Substitutions in a minibinder against a bacterial divergent 4Fe-4S mono-cluster domain-containing protein

The target was a divergent 4Fe-4S mono-cluster domain-containing protein from bacteria.

Target sequence: MPTRLQSYEAPGITVTFDPTVCTHSAVCLRGLPAVFDVRRKRWIHAEAASADEVAAQVARCPSGALQVVREPQAD

Starting binder sequence: SPAAIARHTTKIIMKLAYAIEEMPDAKAKAAIKELAPLYNRHIKFLNKNAGPDGAVKSASEVDKKDYKELIDVHTGMKKLKRKFIGPAADDDNS

Computed backbone of the complex, before any changes:
Amino acid sequence: MPTRLQSYEAPGITVTFDPTVCTHSAVCLRGLPAVFDVRRKRWIHAEAASADEVAAQVARCPSGALQVVREPQAD
Amino acid sequence: SPAAIARHTTKIIMKLAYAIEEMPDAKAKAAIKELAPLYNRHIKFLNKNAGPDGAVKSASEVDKKDYKELIDVHTGMKKLKRKFIGPAADDDNS
């Protein structure tokens, strides 16, 4: 099991995941399955939804294992 | 309890997901092919039996058919973990 922060980059947003913090609630998998889907080799595709949608879903993580780093993007 | 079984099932799914990211593509594809149907069944259970915060219904609130489904999926996930990650003395920390 990885003990280090995982990083998944997309334009304007990076999603980080700490597997040691995760409480396995499945909130992200159920809430934004386009982004969070274990049926793919990389289970987080941060580019699969808007940065706003990704950030909103990440904020719902009960444990805080998911975090975002946002970079302002111009049109 | 349904909550404990569901939580442990999701934990196994995540361990598989971490391992799959590190597998050669051919092995990852094979693992995903076996994972996908069990995962779909687990998400279906959670969508019916858990709130948006991830809280799973109590044993008295989950009907017997759904509880059996949860147990069957959990059993399948344990077998899948053993197949692709390791033996009975694996590094599962729960």

All structures and outcomes came from computational prediction, and none was measured in an assay.

In the first trial, the binder was changed by L35Y, and the predicted consequence was impaired binding. The tyrosine, in helix 2, still lay against target V38 and added a hydrogen bond to its backbone. However, binder A17, E21 and Y39 lost their packing on target W43, R42 and L29, respectively, suggesting that the larger ring disturbed the surrounding fit.

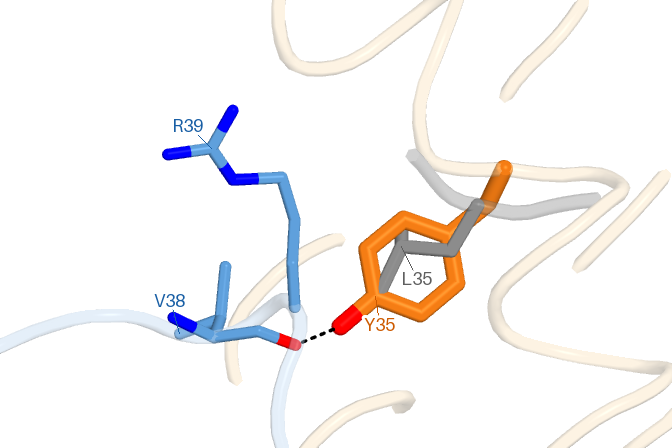
L35Y beside target V38 and R39, with the old side chain gray, the new one orange and target residues blue. Throughout, dashed lines are the polar contacts of just the one model drawn; the description keeps to bonds found in a majority of the models.

According to the prediction, the I32D variant bound far worse than the parent sequence, the best design so far. In helix 2, I32 had rested on target R39 and R40, whereas aspartate formed a salt bridge with R39. Binder M14 gained contacts, but Y18 and E21 lost some of theirs. The charge pair apparently could not replace nonpolar packing along the arginines.

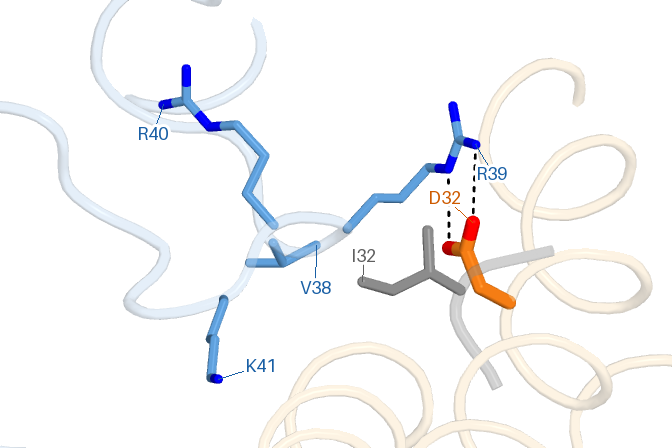
I32D with target V38, R39, R40 and K41.

P52D was judged neutral for predicted binding and was not retained. This loop residue hydrogen-bonded to target R60 through its backbone both before and after, which probably explained why the side chain mattered little.

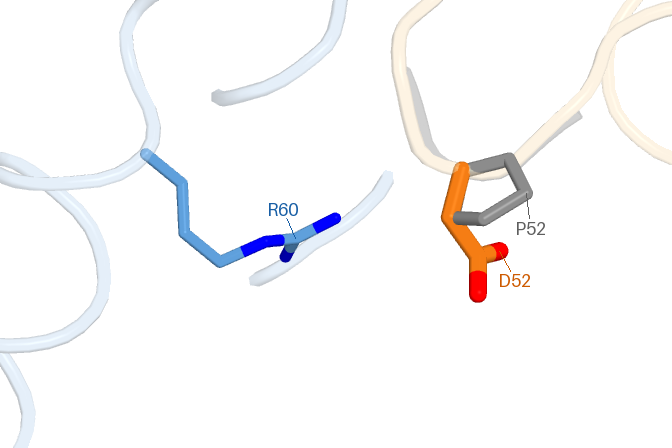
P52D with target R60.

Modelled binding after Y18D deteriorated. The tyrosine in helix 1 had covered target M1, P2, F17 and P19, and aspartate exchanged all of this for a hydrogen bond to target Q6. Although binder M14 now reached target F17, a short, charged side chain seemed poorly suited to this nonpolar patch.

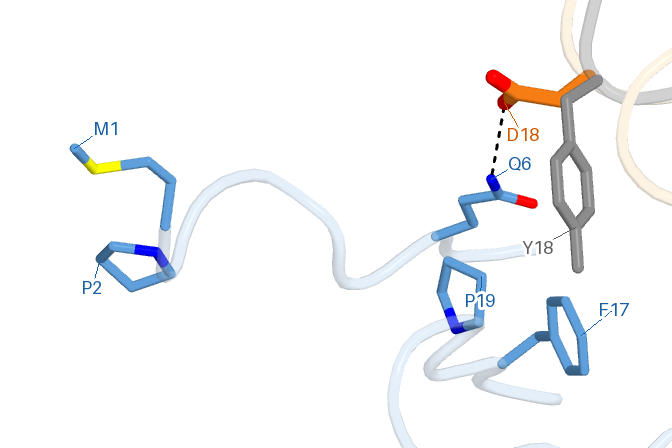
Y18D with target M1, P2, Q6, F17 and P19.

Given E21F/L35I/D91N, the binder was expected to bind better, and this variant became the parent sequence. In helix 1, F21 kept the glutamate's packing on target R42 but gave up its contact with Y8 and its hydrogen bond to the W43 backbone. I35 no longer held target V38, loop position 91 made no persistent contact in either form, and binder M14 gained target F17. These contacts did not readily explain the gain, and no single substitution could be credited.

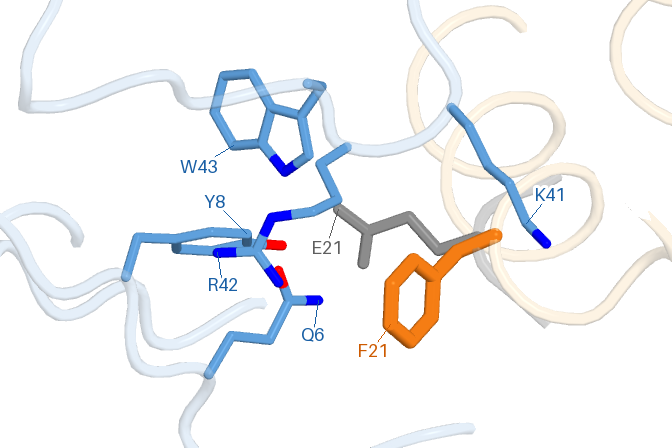
E21F with target Q6, Y8, K41, R42 and W43.

Against the new parent sequence, R7S/K11F/A36S lost heavily on predicted affinity. In helix 1, S7 preserved the hydrogen bond to the target T23 backbone but lacked the arginine's packing on H24 and S25. F11 still met target H24, S36 still met target R39, and binder Y18 gained target Q6. Shortening residue 7 was a plausible but unproven cause.

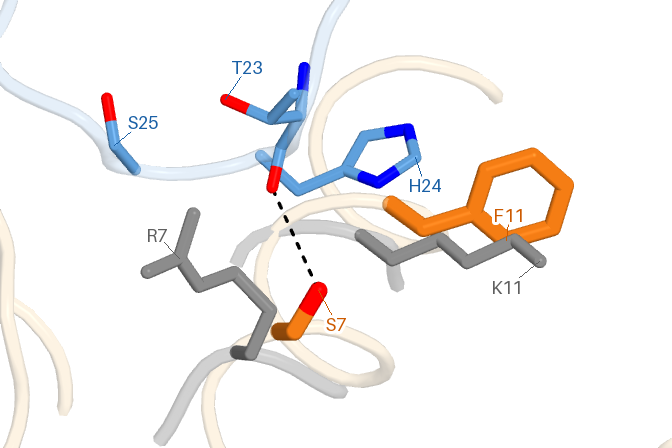
R7S and K11F with target T23, H24 and S25.

The binder was next changed by M14E/I32A/L46Y, and a large impairment was predicted. No reliable bound arrangement emerged, so new contacts could not be assigned. Previously, M14 had lain against target F17, H24 and W43, I32 against R39 and R40, and L46 against R30. Placing a charge among aromatic rings may have been costly, but so may either change in side-chain size.

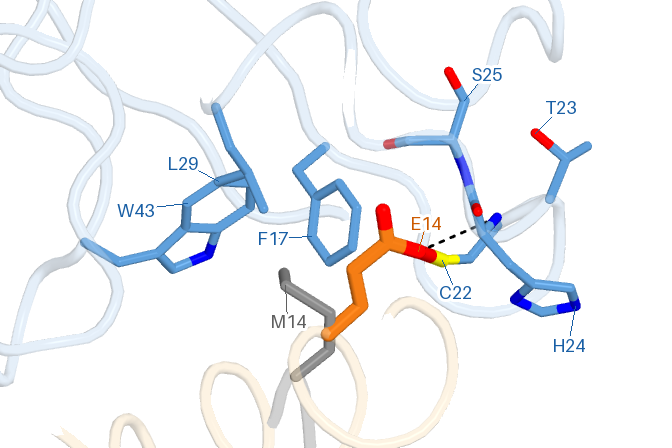
M14E with target F17, C22, T23, H24, S25, L29 and W43.

The prediction had the I43K variant binding far worse than the parent sequence. This helix 2 isoleucine had only grazed target L29 and R30, but lysine brought a positive charge close to target R39. Repulsion was the likely cause, even at a position that had made little contact.

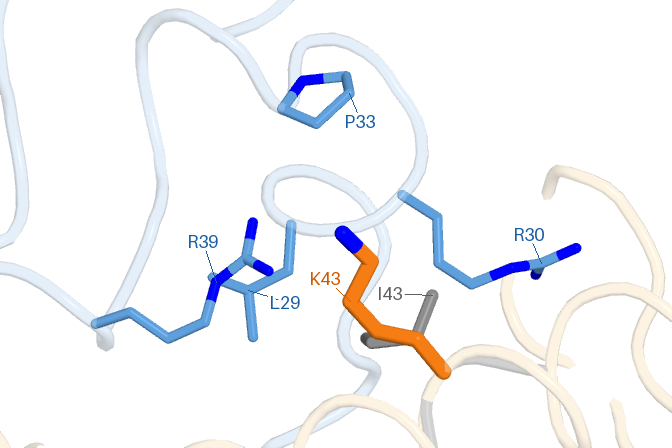
I43K with target L29, R30, P33 and R39.

K11E/I13P/L46Q was rated strongly unfavorable for predicted binding. E11 stayed on target H24, but P13 largely withdrew from target V38, and Q46 moved from target R30 to A26, losing a backbone hydrogen bond. Binder R7 also lost its contacts with target T23, H24 and S25. Proline may have distorted helix 1, although its effect was not isolated.

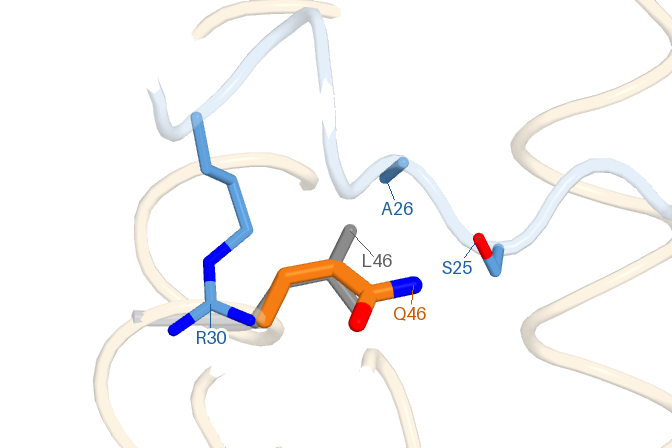
L46Q with target S25, A26 and R30.

Computed binding after F21L improved greatly, and the variant became the parent sequence. Phenylalanine had packed only on target R42, whereas leucine packed on both R42 and Q6. The smaller, branched side chain presumably fitted better against the aliphatic portions of these polar residues.

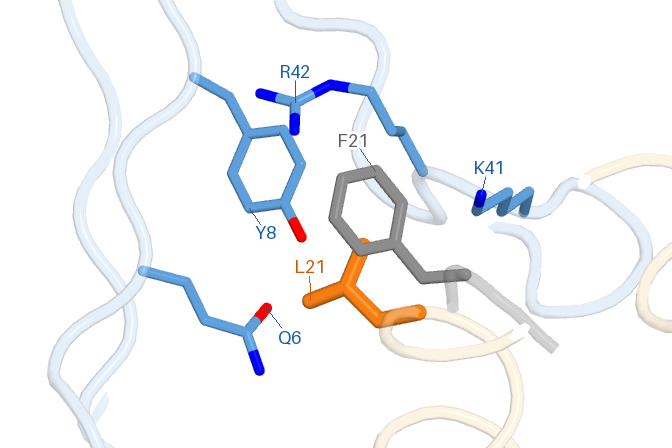
F21L with target Q6, Y8, K41 and R42.

With K11L/Y39M/L46N, the binder was expected to bind far worse. L11 remained on target H24. In helix 2, M39 kept target V38 and R39 but lost the tyrosine's reach to L29, while N46 lost the backbone hydrogen bond to target R30 and scarcely contacted it. Either loss could have contributed.

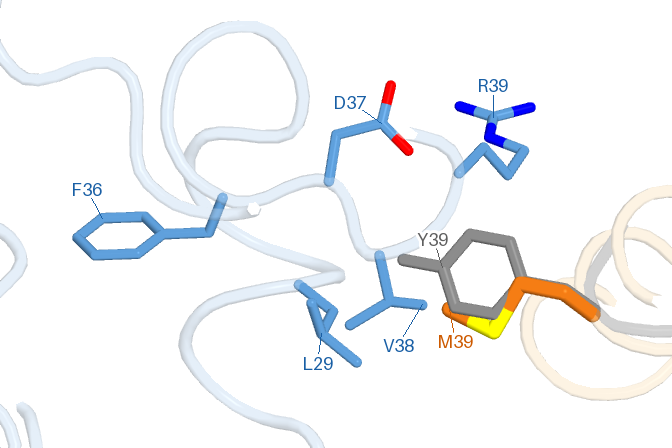
Y39M with target L29, F36, D37, V38 and R39.

Against the parent sequence, N47D roughly tied on predicted affinity and was not carried forward. In helix 2, a hydrogen bond to target R30 became a salt bridge. The added attraction may have been offset by the cost of stripping water from the charges.

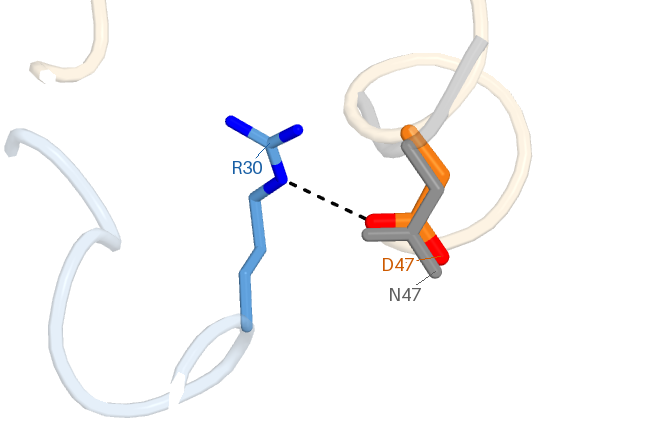
N47D with target R30.

When the binder was changed by K11S, the predicted result was impairment. Both lysine and serine contacted target H24, so the contacts offered no clear explanation. The longer lysine may have covered the ring more fully or better supported helix 1.

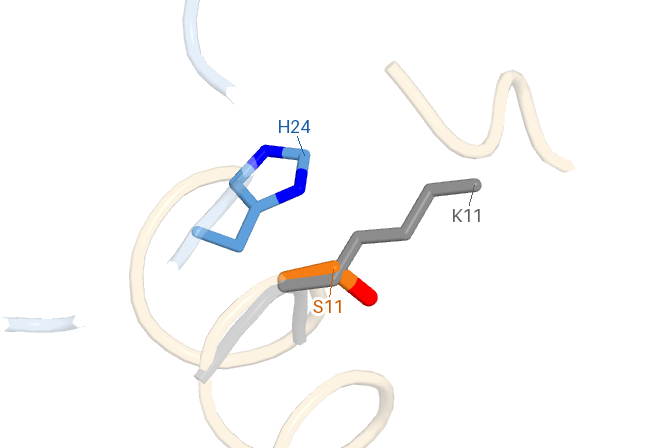
K11S with target H24.

In the model, the L21D variant bound worse than the parent sequence. Aspartate hydrogen-bonded to the backbone of target R42 but abandoned the packing on Q6 and R42. Despite the neighboring arginine, a well-fitted nonpolar side chain appeared more valuable here than a negative charge.

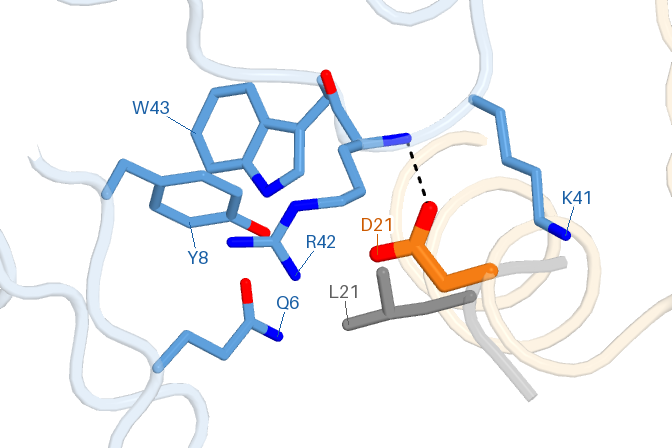
L21D with target Q6, Y8, K41, R42 and W43.

Y18L/A36M/D53W ranked as a major setback for predicted binding. L18 kept target P19 but lost F17. M36 stayed on target R39, and W53, in a loop, remained at the fringe of target V27 and P62. Binder L21 lost target Q6, while I32 gained target K41. The result was consistent with a preference for tyrosine at position 18, but did not isolate it.

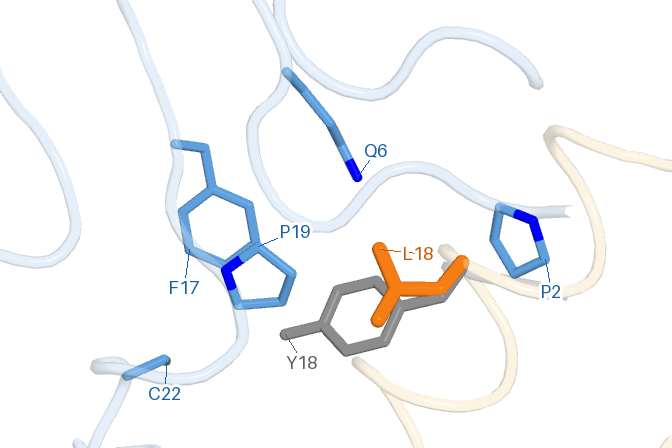
Y18L with target P2, Q6, F17, P19 and C22.

Predicted binding after Y18R/L21F/P24R deteriorated sharply. R18 only brushed target Q6 and P19, losing the tyrosine's packing on F17 and P19. F21 lacked the contact with target Q6, loop residue 24 stayed marginal to target K41, and binder R7 lost target H24. Because L21F reversed an earlier large gain, it could have accounted for much of the decline.

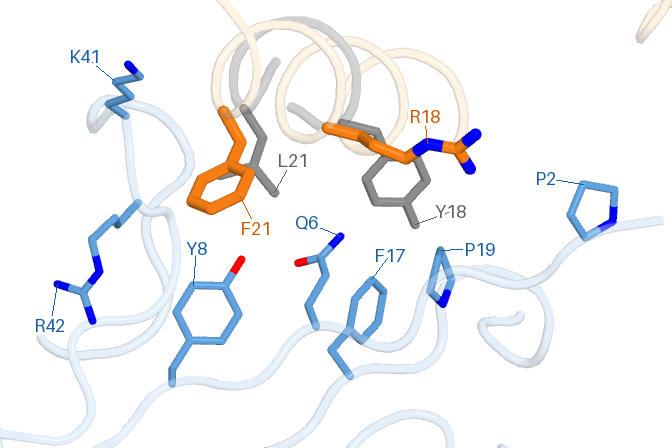
Y18R and L21F with target P2, Q6, Y8, F17, P19, K41 and R42.

Given L46F, the binder was expected to bind far worse. Phenylalanine preserved both the packing and the backbone hydrogen bond with target R30 and added contact with A26, while binder I32 gained target K41. The contacts did not account for the loss, though the ring may have been too bulky for this site.

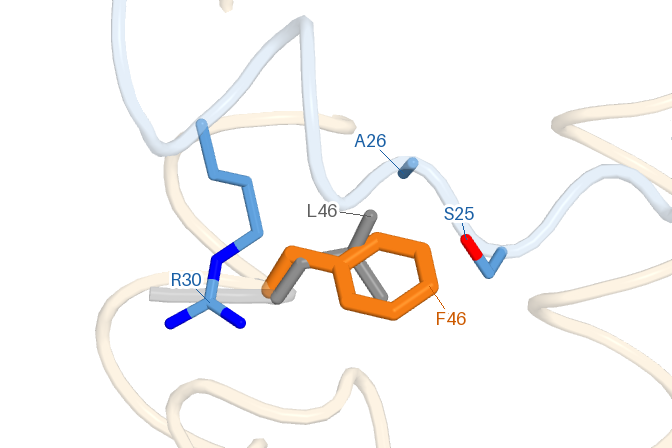
L46F with target S25, A26 and R30.

Against the parent sequence, A50L lost on predicted affinity. The loop alanine had hydrogen-bonded to target R30 through its backbone. Leucine packed on R30 instead, and the backbone bond from binder L46 to R30 also disappeared. The larger side chain probably displaced the arginine from its backbone partners.

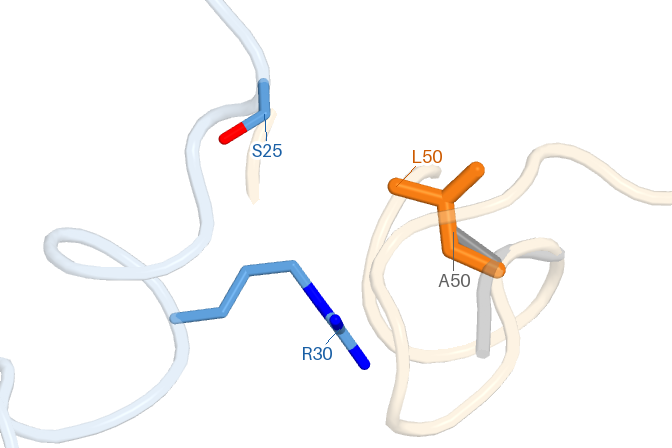
A50L with target S25 and R30.

The binder was changed by L46I, and impaired binding was predicted. Isoleucine still packed on target R30, and binder I43 gained target L29, but the backbone hydrogen bond from position 46 was lost. Together with L46F, this suggested that the site depended on leucine's particular shape as well as its nonpolar character.

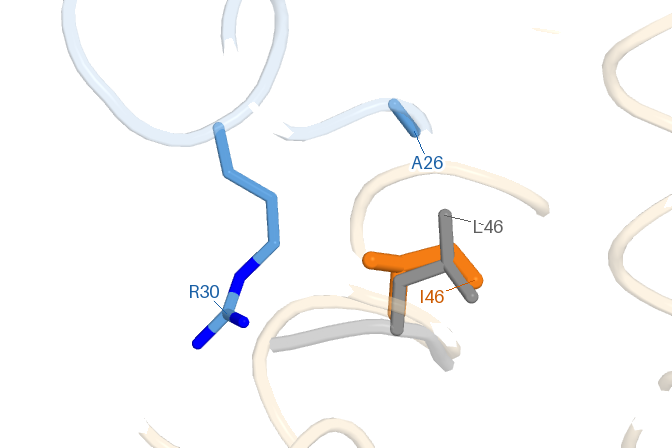
L46I with target A26 and R30.

The best design overall carried E21L/L35I/D91N relative to the start. It was predicted to bind far better than the starting binder, with a confidently modelled interface.

Final binder sequence: SPAAIARHTTKIIMKLAYAILEMPDAKAKAAIKEIAPLYNRHIKFLNKNAGPDGAVKSASEVDKKDYKELIDVHTGMKKLKRKFIGPAADNDNS

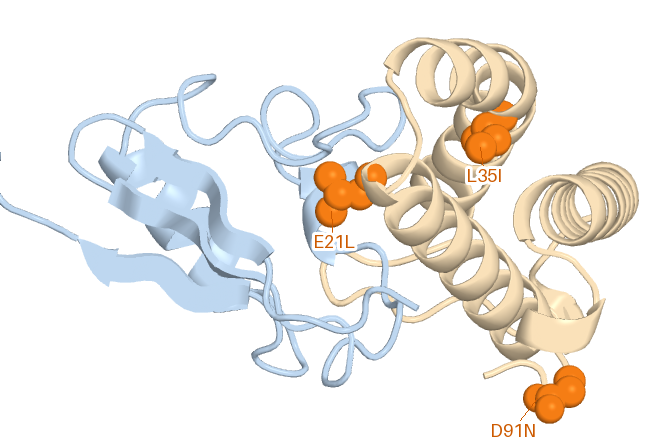
The final complex, with the target pale blue, the binder pale orange and side chains differing from the start as orange spheres.

Overall, the predictions favored closely fitted nonpolar packing, even against the target's basic residues. In binder helix 1, they favored leucine at 21 against target Q6 and R42, tyrosine at 18 over F17 and P19, and lysine rather than serine at 11 beside H24. In helix 2, they favored isoleucine at 32 along target R39 and R40, and leucine at 46 against R30. A small residue at 50 suited the arrangement in which the backbones of binder L46, A50 and G51 held target R30. Binder R7 at target T23 to S25, I13 at V38, M14 at F17, H24 and W43, and Y39 at L29, V38 and R39 also carried the interface, but were varied only in combinations. Binder D25 and N40, which bonded to target K41 and R39, were not varied.

The predictions disfavored aspartate in place of packing residues at binder positions 18, 21 and 32, lysine at 43, aromatic bulk at 35 and 46, isoleucine at 46 and leucine at 50. Aspartate was tolerated at 47 and 52, but even on this arginine-rich surface, neither new salt bridge improved predicted binding.